Student: The target is a putative phage-associated protein from Flavobacterium sp. AG291, possibly one domain of it.
Target: MNKLSYMHNALYIADCLIDLASQNPDNNDMTNMKLQKLLYYVQGTYLALHGSRMFEQGIKKWQYGPVVPDVYHAFKDRGNQTINFDQLIDTSGLNDNEKDVIKMVYDYFGQFSAIALMNFTHNESPWNSVEMSEEITDDLLLEYFKTIVIKEDGEE
Starting binder: MSEEEKKIEELLEKFKKYNPSEKSIENTQKMLKGFGADNLGEALAALKVYVKMFLRVNGLPEIDF

Co-folded model of the target and the binder:
Amino acid sequence: MNKLSYMHNALYIADCLIDLASQNPDNNDMTNMKLQKLLYYVQGTYLALHGSRMFEQGIKKWQYGPVVPDVYHAFKDRGNQTINFDQLIDTSGLNDNEKDVIKMVYDYFGQFSAIALMNFTHNESPWNSVEMSEEITDDLLLEYFKTIVIKEDGEE
Amino acid sequence: MSEEEKKIEELLEKFKKYNPSEKSIENTQKMLKGFGADNLGEALAALKVYVKMFLRVNGLPEIDF
Repeated sequence: MNKLSYMHNALYIADCLIDLASQNPDNNDMTNMKLQKLLYYVQGTYLALHGSRMFEQGIKKWQYGPVVPDVYHAFKDRGNQTINFDQLIDTSGLNDNEKDVIKMVYDYFGQFSAIALMNFTHNESPWNSVEMSEEITDDLLLEYFKTIVIKEDGEE
Repeated sequence: MSEEEKKIEELLEKFKKYNPSEKSIENTQKMLKGFGADNLGEALAALKVYVKMFLRVNGLPEIDF
């Protein structure tokens, strides 16, 4: 077994998150802003648990928190509106580790509004460790997110 | 001590019983400082989700909040 997962396009992971939210359309509050925060938590958590990126795109520091610019621009015309898919997304491209992290992040962070998530990220070290518009690097993500794992700090 | 402060202290006491790393404890303290005294409700919410993720990824029983 060479690698536990392959890097996806962030748009595919975004579609998977929107698909989860769309399974409860009457309670769906997935906006572009919320989507960006969930992508950040997915990437950081996956990096800490599995040692690689889930998606290939980097995460940037913007005023309202971390953003994946390719995904932001893909949904920019929706403004602040809820994104709801009428059709199921084919998730067969995800392995079990990827599905678990996406579901876990959605279940735990998806309960919060986009503004609450923005405020969480503003008080976390990755967003605070770079200048505006700069990439929040894998090392910064790993340094913060690995603290949720009991594994003792070691050489990376 | 406000209701949020009491809940934060109770949550941190429970979290510490799982022997998190020093960096994990430092992160909880930095989160609380970042929100400040006027935003303890948001600080508590952020702390709750951080601890829930910690418990989930380490296969530990969930805490009721």
Every structure and binding effect discussed here is plausible but computed, not measured.

Student: With the starting design as the baseline, what does N19K + E42L + Y50M + R56K do?

Tutor: This variant is predicted to bind more weakly, so the baseline stays. On binder helix 3, Glu42 hydrogen-bonds to the target's Asn119; Leu42 only packs against Asn119 and Ala116. Met50 keeps Tyr50's packing on Ile148 but not its hydrogen bond to Thr147, and Lys56 lacks Arg56's salt bridge with Asp100. Lys19, in a loop, just brushes Glu152. The lost polar contacts probably matter, though the four mutations can't be separated.

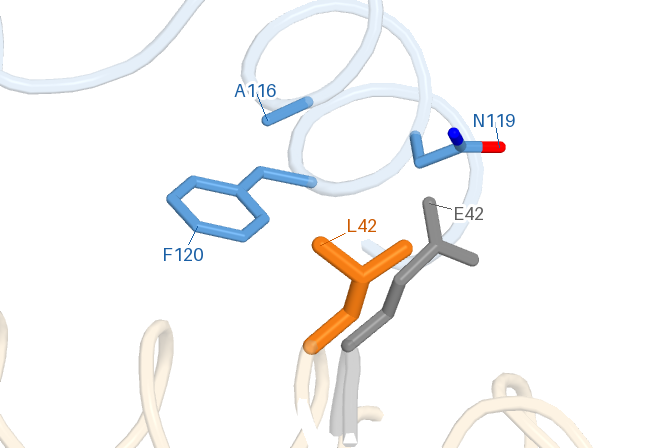
Binder mutation E42L, with the old side chain in gray, the new one in orange and the target's Ala116, Asn119 and Phe120 in blue. These views use one predicted model apiece and draw its polar contacts as dashes; some don't hold up in repeat predictions, and the text doesn't count them.

Student: What about A46N + V49A, both on helix 3?

Tutor: The prediction is much weaker binding, and neither mutation is kept. In the baseline, Val49 fills a space against the target's Tyr108, Phe109 and Phe112, while Ala46 rests on Phe120. Ala49 retains only a slight touch on Tyr108, Asn46 reaches nothing steadily, and the binder shifts in its site. A likely reason is that alanine is too small to cover those aromatic rings.

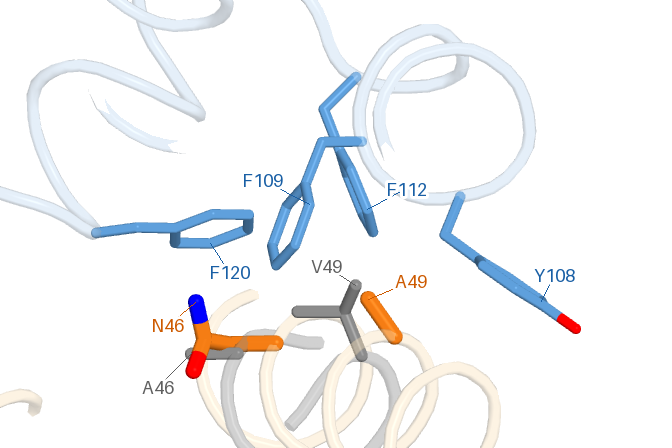
Binder mutations V49A and A46N beside the target's Tyr108, Phe109, Phe112 and Phe120.

Student: And S24T + A46L + F54D + N58I?

Tutor: Also predicted to bind much more weakly; the baseline is unchanged. On helix 2, Thr24 keeps Ser24's hydrogen bond to the backbone of the target's Thr147, and on helix 3 Leu46 still packs on Phe120, adding Glu124. The losses come further along helix 3. Phe54 packs on Ile148 and Ile150, whereas Asp54 sits by Val149 and Lys151. Asn58 hydrogen-bonds to the backbone of Ile148 and Ile150, which Ile58 doesn't. Perhaps a charged Asp54 suits this greasy stretch poorly, but the whole pose shifts, so blame can't be assigned.

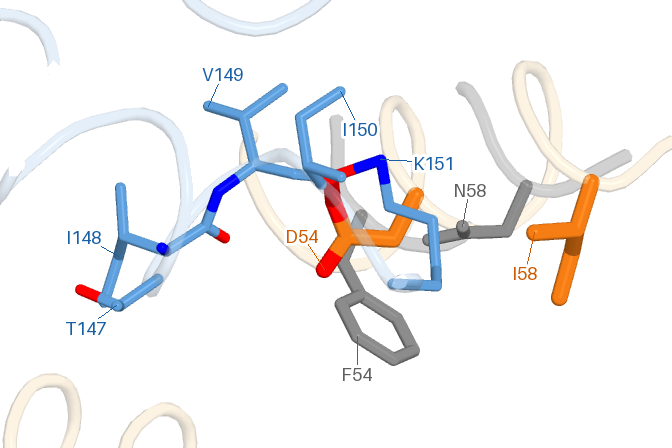
Binder mutations F54D and N58I beside the target's Thr147, Ile148, Val149, Ile150 and Lys151.

Student: E42D + A46S looks gentler. How does it fare?

Tutor: It is predicted to bind more weakly, though not drastically so, and the baseline holds. Asp42 has the same charge as Glu42 but a shorter side chain; it loses the hydrogen bond to the target's Asn119 and merely grazes Asn119 and Phe120. Ser46 packs on Phe120 just as Ala46 does. The shorter reach at 42 is the likelier cause, but the pair isn't separated.

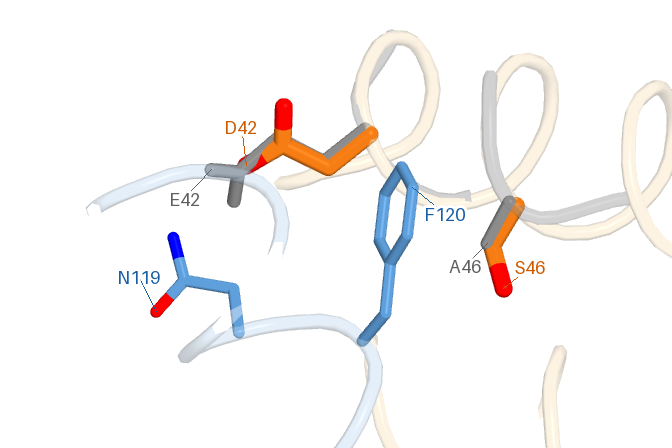
Binder mutations E42D and A46S beside the target's Asn119 and Phe120.

Student: Next is F35P + R56M + V57L + N58T, one mutation on helix 2 and three on helix 3.

Tutor: Much weaker binding is predicted, and nothing is carried forward. The baseline's Phe35 packs on the target's Asn119, Phe120 and Asn123; Arg56 pairs with Asp100; Val57 nestles against Leu49, Met104 and Ile148; Asn58 holds the backbone of Ile148 and Ile150. For the variant, the model settles on no reliable placement, so its new contacts can't be read. Proline tends to disrupt helices, which may contribute, but four changes at once hide the culprit.

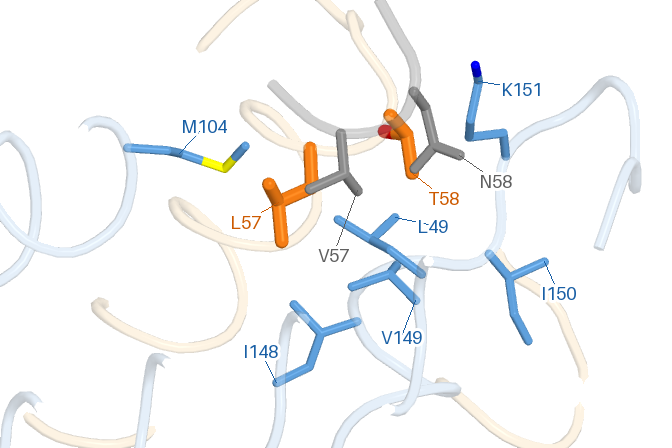
Binder mutations V57L and N58T beside the target's Leu49, Met104, Ile148, Val149, Ile150 and Lys151.

Student: What happens with K52R + L60E?

Tutor: The variant is predicted to bind much more weakly, so both are dropped. Arg52, on helix 3, packs on the target's Tyr108 as Lys52 does. Glu60, in the loop after it, gains a salt bridge with Lys151 where Leu60 only grazes Ile150. Elsewhere, Phe54 loses Ile150, Val57 loses Ile148 and Ala45 loses Phe120. The new charge pair may not repay that lost greasy packing, though the contacts don't fully explain so large a drop.

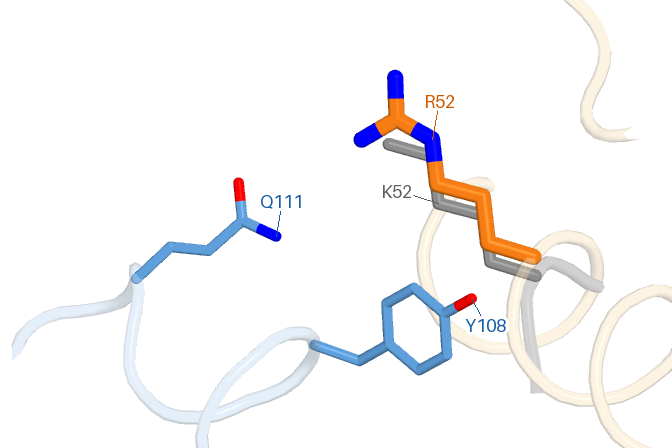
Binder mutation K52R beside the target's Tyr108 and Gln111.

Student: And N27S + F35S + E42N + N58L?

Tutor: Predicted binding is much weaker, and the baseline remains. On helix 2, Asn27 packs on the target's Tyr144 and hydrogen-bonds to Thr147, while Phe35 covers Asn119, Phe120 and Asn123. On helix 3, Glu42 and Asn58 supply the hydrogen bonds already described. No trustworthy pose emerges for the variant. Small, polar Ser35 probably can't replace Phe35's broad packing, but the other three changes may share the blame.

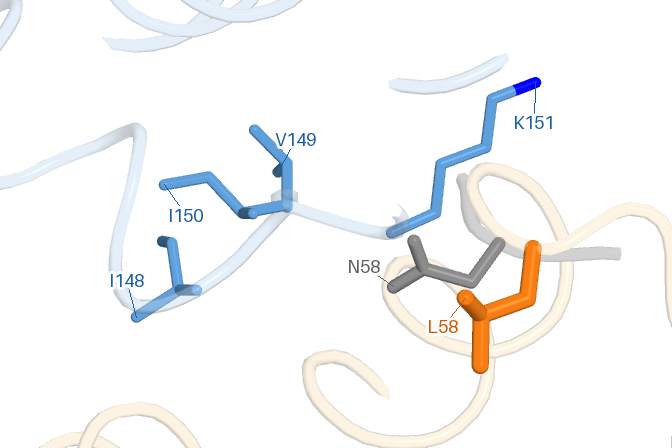
Binder mutation N58L beside the target's Ile148, Val149, Ile150 and Lys151.

Student: How about N27I + E42D + N58D + E62Q?

Tutor: Again the variant is predicted to bind much more weakly, and it is set aside. Glu62, in a loop, has no steady contact to lose. The other three positions all hydrogen-bond to the target in the baseline: Asn27 to Thr147, Glu42 to Asn119, and Asn58 to the backbone of Ile148 and Ile150. Ile27 can't hydrogen-bond through its side chain, which may hurt, but the model finds no dependable pose to show what each change does.

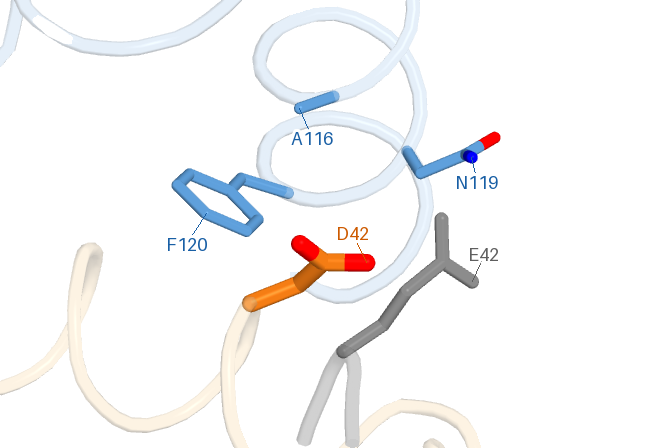
Binder mutation E42D beside the target's Ala116, Asn119 and Phe120, with the variant laid onto the earlier design's pose.

Student: Now K23E + S24A + A46N + F65L, with two mutations on helix 2, one on helix 3 and one in the tail loop.

Tutor: This one is predicted to bind more tightly, and all four mutations enter the new baseline. Lys23 lightly touches the target's Glu143, Thr147 and Asp153; Glu23 grazes only Thr147. Ala24 gives up Ser24's hydrogen bond to the backbone of Thr147 but packs on that residue. Asn46 packs on Phe120, as Ala46 did, and residue 65 touches nothing steadily either way. Glu42 keeps its hydrogen bond to Asn119 but loses its packing there. These contacts don't clearly explain the gain, and no single mutation can claim it.

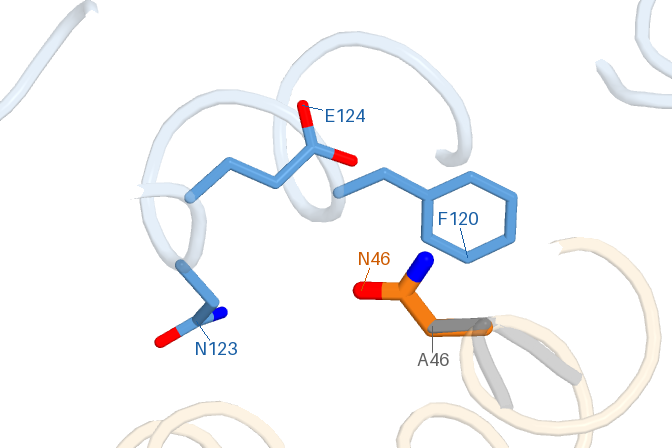
Binder mutation A46N beside the target's Phe120, Asn123 and Glu124.

Student: From that baseline, what does F35T + A45I + N46L + Y50S do?

Tutor: It is predicted to bind much more weakly, so the baseline stands. Thr35 only brushes the target's Asn123, where Phe35 packs on Asn119, Phe120 and Asn123. Tyr50 packs on Tyr144 and Ile148 and hydrogen-bonds to Thr147; Ser50 keeps just a hydrogen bond to the backbone of Ile148. Ile45 moves from Phe120 to Phe112, while Leu46 stays on Phe120. The pose shifts, and Asn27 loses both its contacts. Losing two large aromatic side chains is a plausible cause, though not an isolated one.

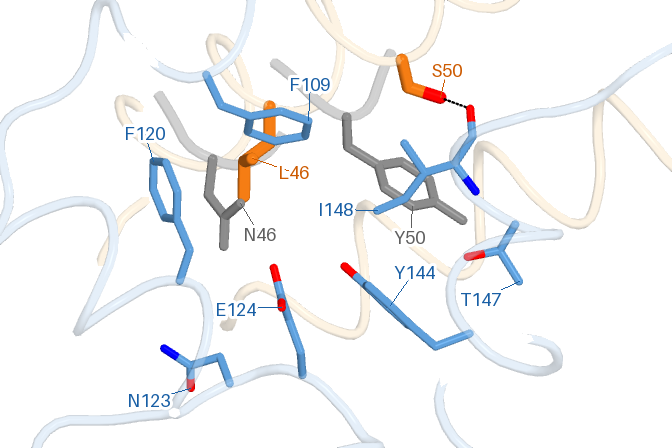
Binder mutations Y50S and N46L beside the target's Phe109, Phe120, Asn123, Glu124, Tyr144, Thr147 and Ile148.

Student: Y18F + V49A returns to position 49, with the other mutation on helix 1.

Tutor: Predicted binding is much weaker, and neither is adopted. Residue 18 has no steady contact with the target before or after. Val49 packs on Tyr108, Phe109, Phe112 and Phe120 in this baseline; Ala49 keeps only Phe109 and Phe112. That points to the smaller side chain at 49, although Y18F could still matter within the binder itself.

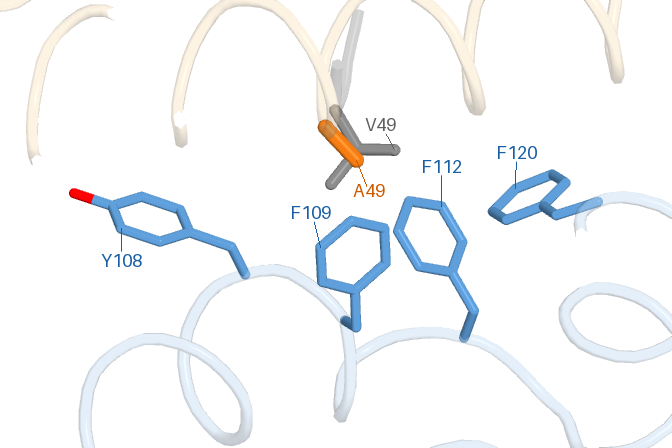
Binder mutation V49A beside the target's Tyr108, Phe109, Phe112 and Phe120.

Student: What about M31Q + G34A + R56D + E62H?

Tutor: The variant is predicted to bind much more weakly; the baseline is kept. On helix 2, Gln31 gains a hydrogen bond to the target's Tyr144, and Ala34 packs on Asn123, which Gly34 scarcely touches. On helix 3, Asp56 hydrogen-bonds to Tyr108 but gives up Arg56's salt bridge with Asp100 and its packing on Met104. His62, in a loop, grazes Tyr108. Putting a negative charge near Asp100 is a plausible problem, yet the group can't be untangled.

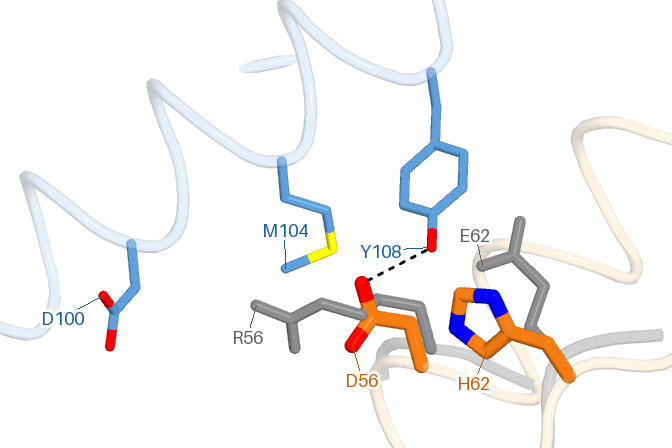
Binder mutations R56D and E62H beside the target's Asp100, Met104 and Tyr108.

Student: And Q29K + V49A?

Tutor: Much weaker binding is predicted, leaving the baseline as it is. Gln29, on helix 2, has no steady contact with the target, whereas Val49 packs on four aromatic residues. The model gives no reliable pose here, so the contacts can't settle the matter. Still, V49A has now come with three different partners, always with a large predicted loss, which suggests that alanine is too small there.

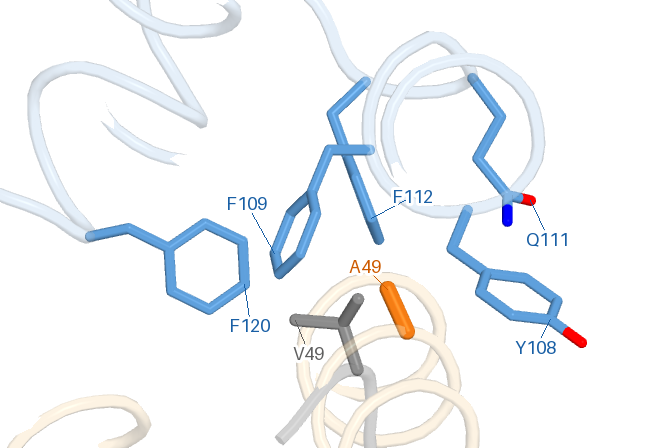
Binder mutation V49A beside the target's Tyr108, Phe109, Gln111, Phe112 and Phe120.

Student: N19K + E42L + V49P + Y50M repeats three mutations from the first variant and adds V49P. What is the result?

Tutor: It is predicted to bind much more weakly, so none is carried forward. Glu42's hydrogen bond to the target's Asn119, Val49's aromatic packing and Tyr50's contacts with Tyr144, Thr147 and Ile148 are all put at risk, while Asn19 had no steady contact. No dependable pose is available. Proline within helix 3 may disturb the helix, but the partners cloud the reading.

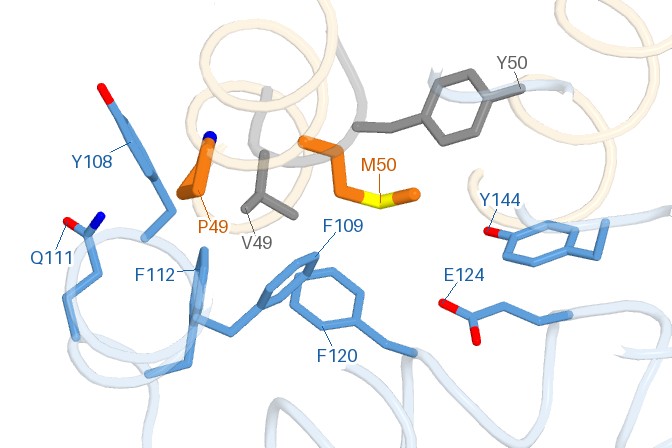
Binder mutations V49P and Y50M beside the target's Tyr108, Phe109, Gln111, Phe112, Phe120, Glu124 and Tyr144.

Student: Consider N46H + R56K, both on helix 3.

Tutor: It is predicted to bind more tightly, and both mutations join the new baseline. His46 keeps the packing on the target's Phe120 and adds packing and a hydrogen bond to Glu124. Lys56 still packs on Met104 and Tyr108 but drops the salt bridge with Asp100. The new polar contact at 46 may outweigh that loss, though the two mutations are never tested apart.

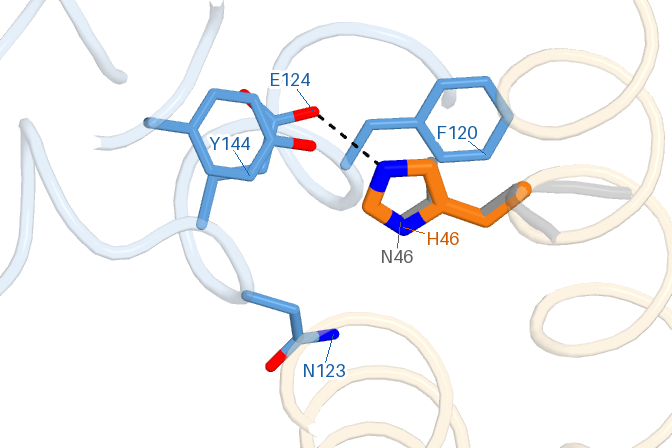
Binder mutation N46H beside the target's Phe120, Asn123, Glu124 and Tyr144.

Student: Against this baseline, how does V49K + F54Y + N58L + E62Q do?

Tutor: The prediction is much weaker binding, and the baseline is unchanged. Val49 packs on the target's Tyr108, Phe109 and Phe112, Phe54 on Ile148 and Ile150, and Asn58 holds the backbone of those two isoleucines; Glu62 only brushes Tyr108. The variant has no trustworthy pose. A charged Lys49 probably fits poorly among aromatic rings, but the other changes may contribute.

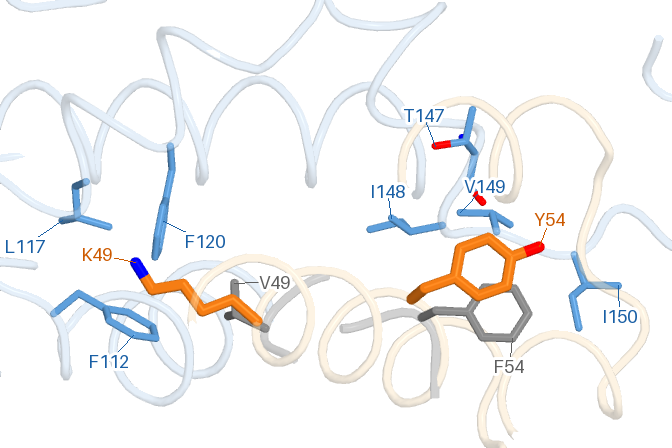
Binder mutations V49K and F54Y beside the target's Phe112, Leu117, Phe120, Thr147, Ile148, Val149 and Ile150, with the variant laid onto the earlier design's pose.

Student: And H46A + V49P?

Tutor: This variant is predicted to bind much more weakly, and neither mutation is kept. Ala46 still packs on the target's Phe120 but loses both contacts with Glu124. Pro49 stays on Phe109 and Phe112 but leaves Tyr108. Most of the packing survives, so contacts alone don't account for the size of the drop; strain from proline in the helix is one possibility.

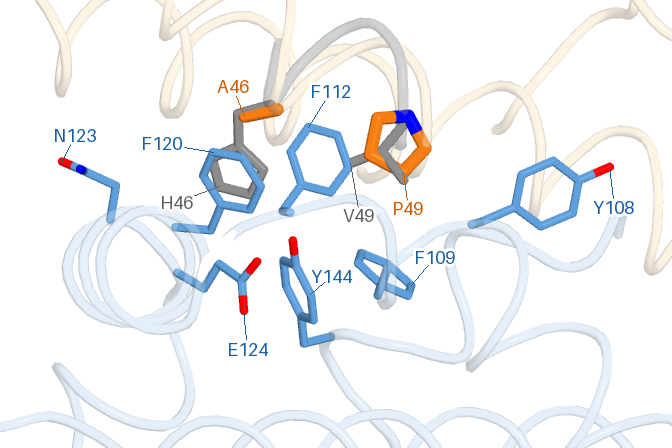
Binder mutations V49P and H46A beside the target's Tyr108, Phe109, Phe112, Phe120, Asn123, Glu124 and Tyr144.

Student: Which design is best overall, then?

Tutor: The baseline carrying K23E + S24A + A46H + R56K + F65L, which is predicted to bind much more tightly than the starting design.
Best design: MSEEEKKIEELLEKFKKYNPSEEAIENTQKMLKGFGADNLGEALAHLKVYVKMFLKVNGLPEIDL

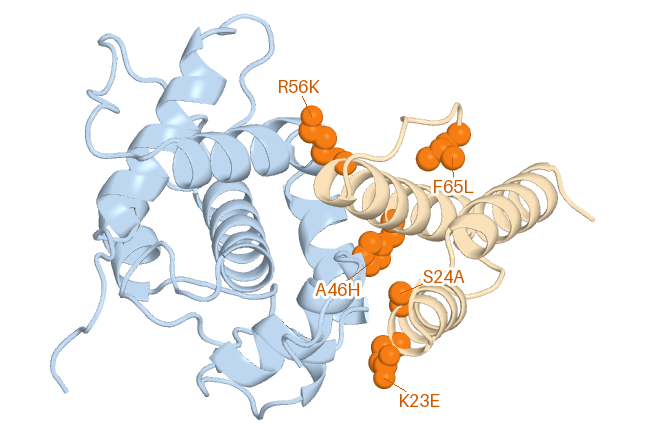
The whole final complex, with the target in pale blue, the binder in pale orange and the side chains that differ from the start as orange spheres.

Student: So what does this target want from a binder?

Tutor: The predictions favor a helix 3 with a greasy face and polar contacts around it. Position 49 gives the firmest lesson: keep valine against the target's Tyr108, Phe109 and Phe112, since every variant with alanine, proline or lysine there is predicted to be much weaker, whatever its partners. Met53, never mutated, and Val57, changed only within one group, extend that packing to Met104 and Ile148. Phe54 covers Ile148 and Ile150; neither aspartate nor tyrosine helps there, though both came in groups.

On helix 2, position 35 appears to need a large aromatic side chain against Asn119, Phe120 and Asn123; proline, serine and threonine all appear in much weaker variants.

Polar side chains matter too. Glu42 reaches Asn119, and leucine, aspartate and asparagine never appear in an improved variant. Asn27 and Tyr50 both hydrogen-bond to Thr147, and Asn58 to the backbone of Ile148 and Ile150; no replacement tried at these positions appears in an improved variant, though none was tested alone.

Some positions are more flexible. At 46, asparagine and then histidine arrive in the improved variants, with histidine reaching Glu124, while both variants with leucine are much weaker. At 56, lysine is acceptable in the best design even without the salt bridge to Asp100, but methionine and aspartate appear only in much weaker groups. At 24, small alanine against Thr147 is compatible with better predicted binding.

What to avoid, then, is shrinking or charging the greasy core, placing proline in the helices, or trading away the hydrogen bonds at the rim. Where mutations came together, treat the advice as a lead to be tested one change at a time.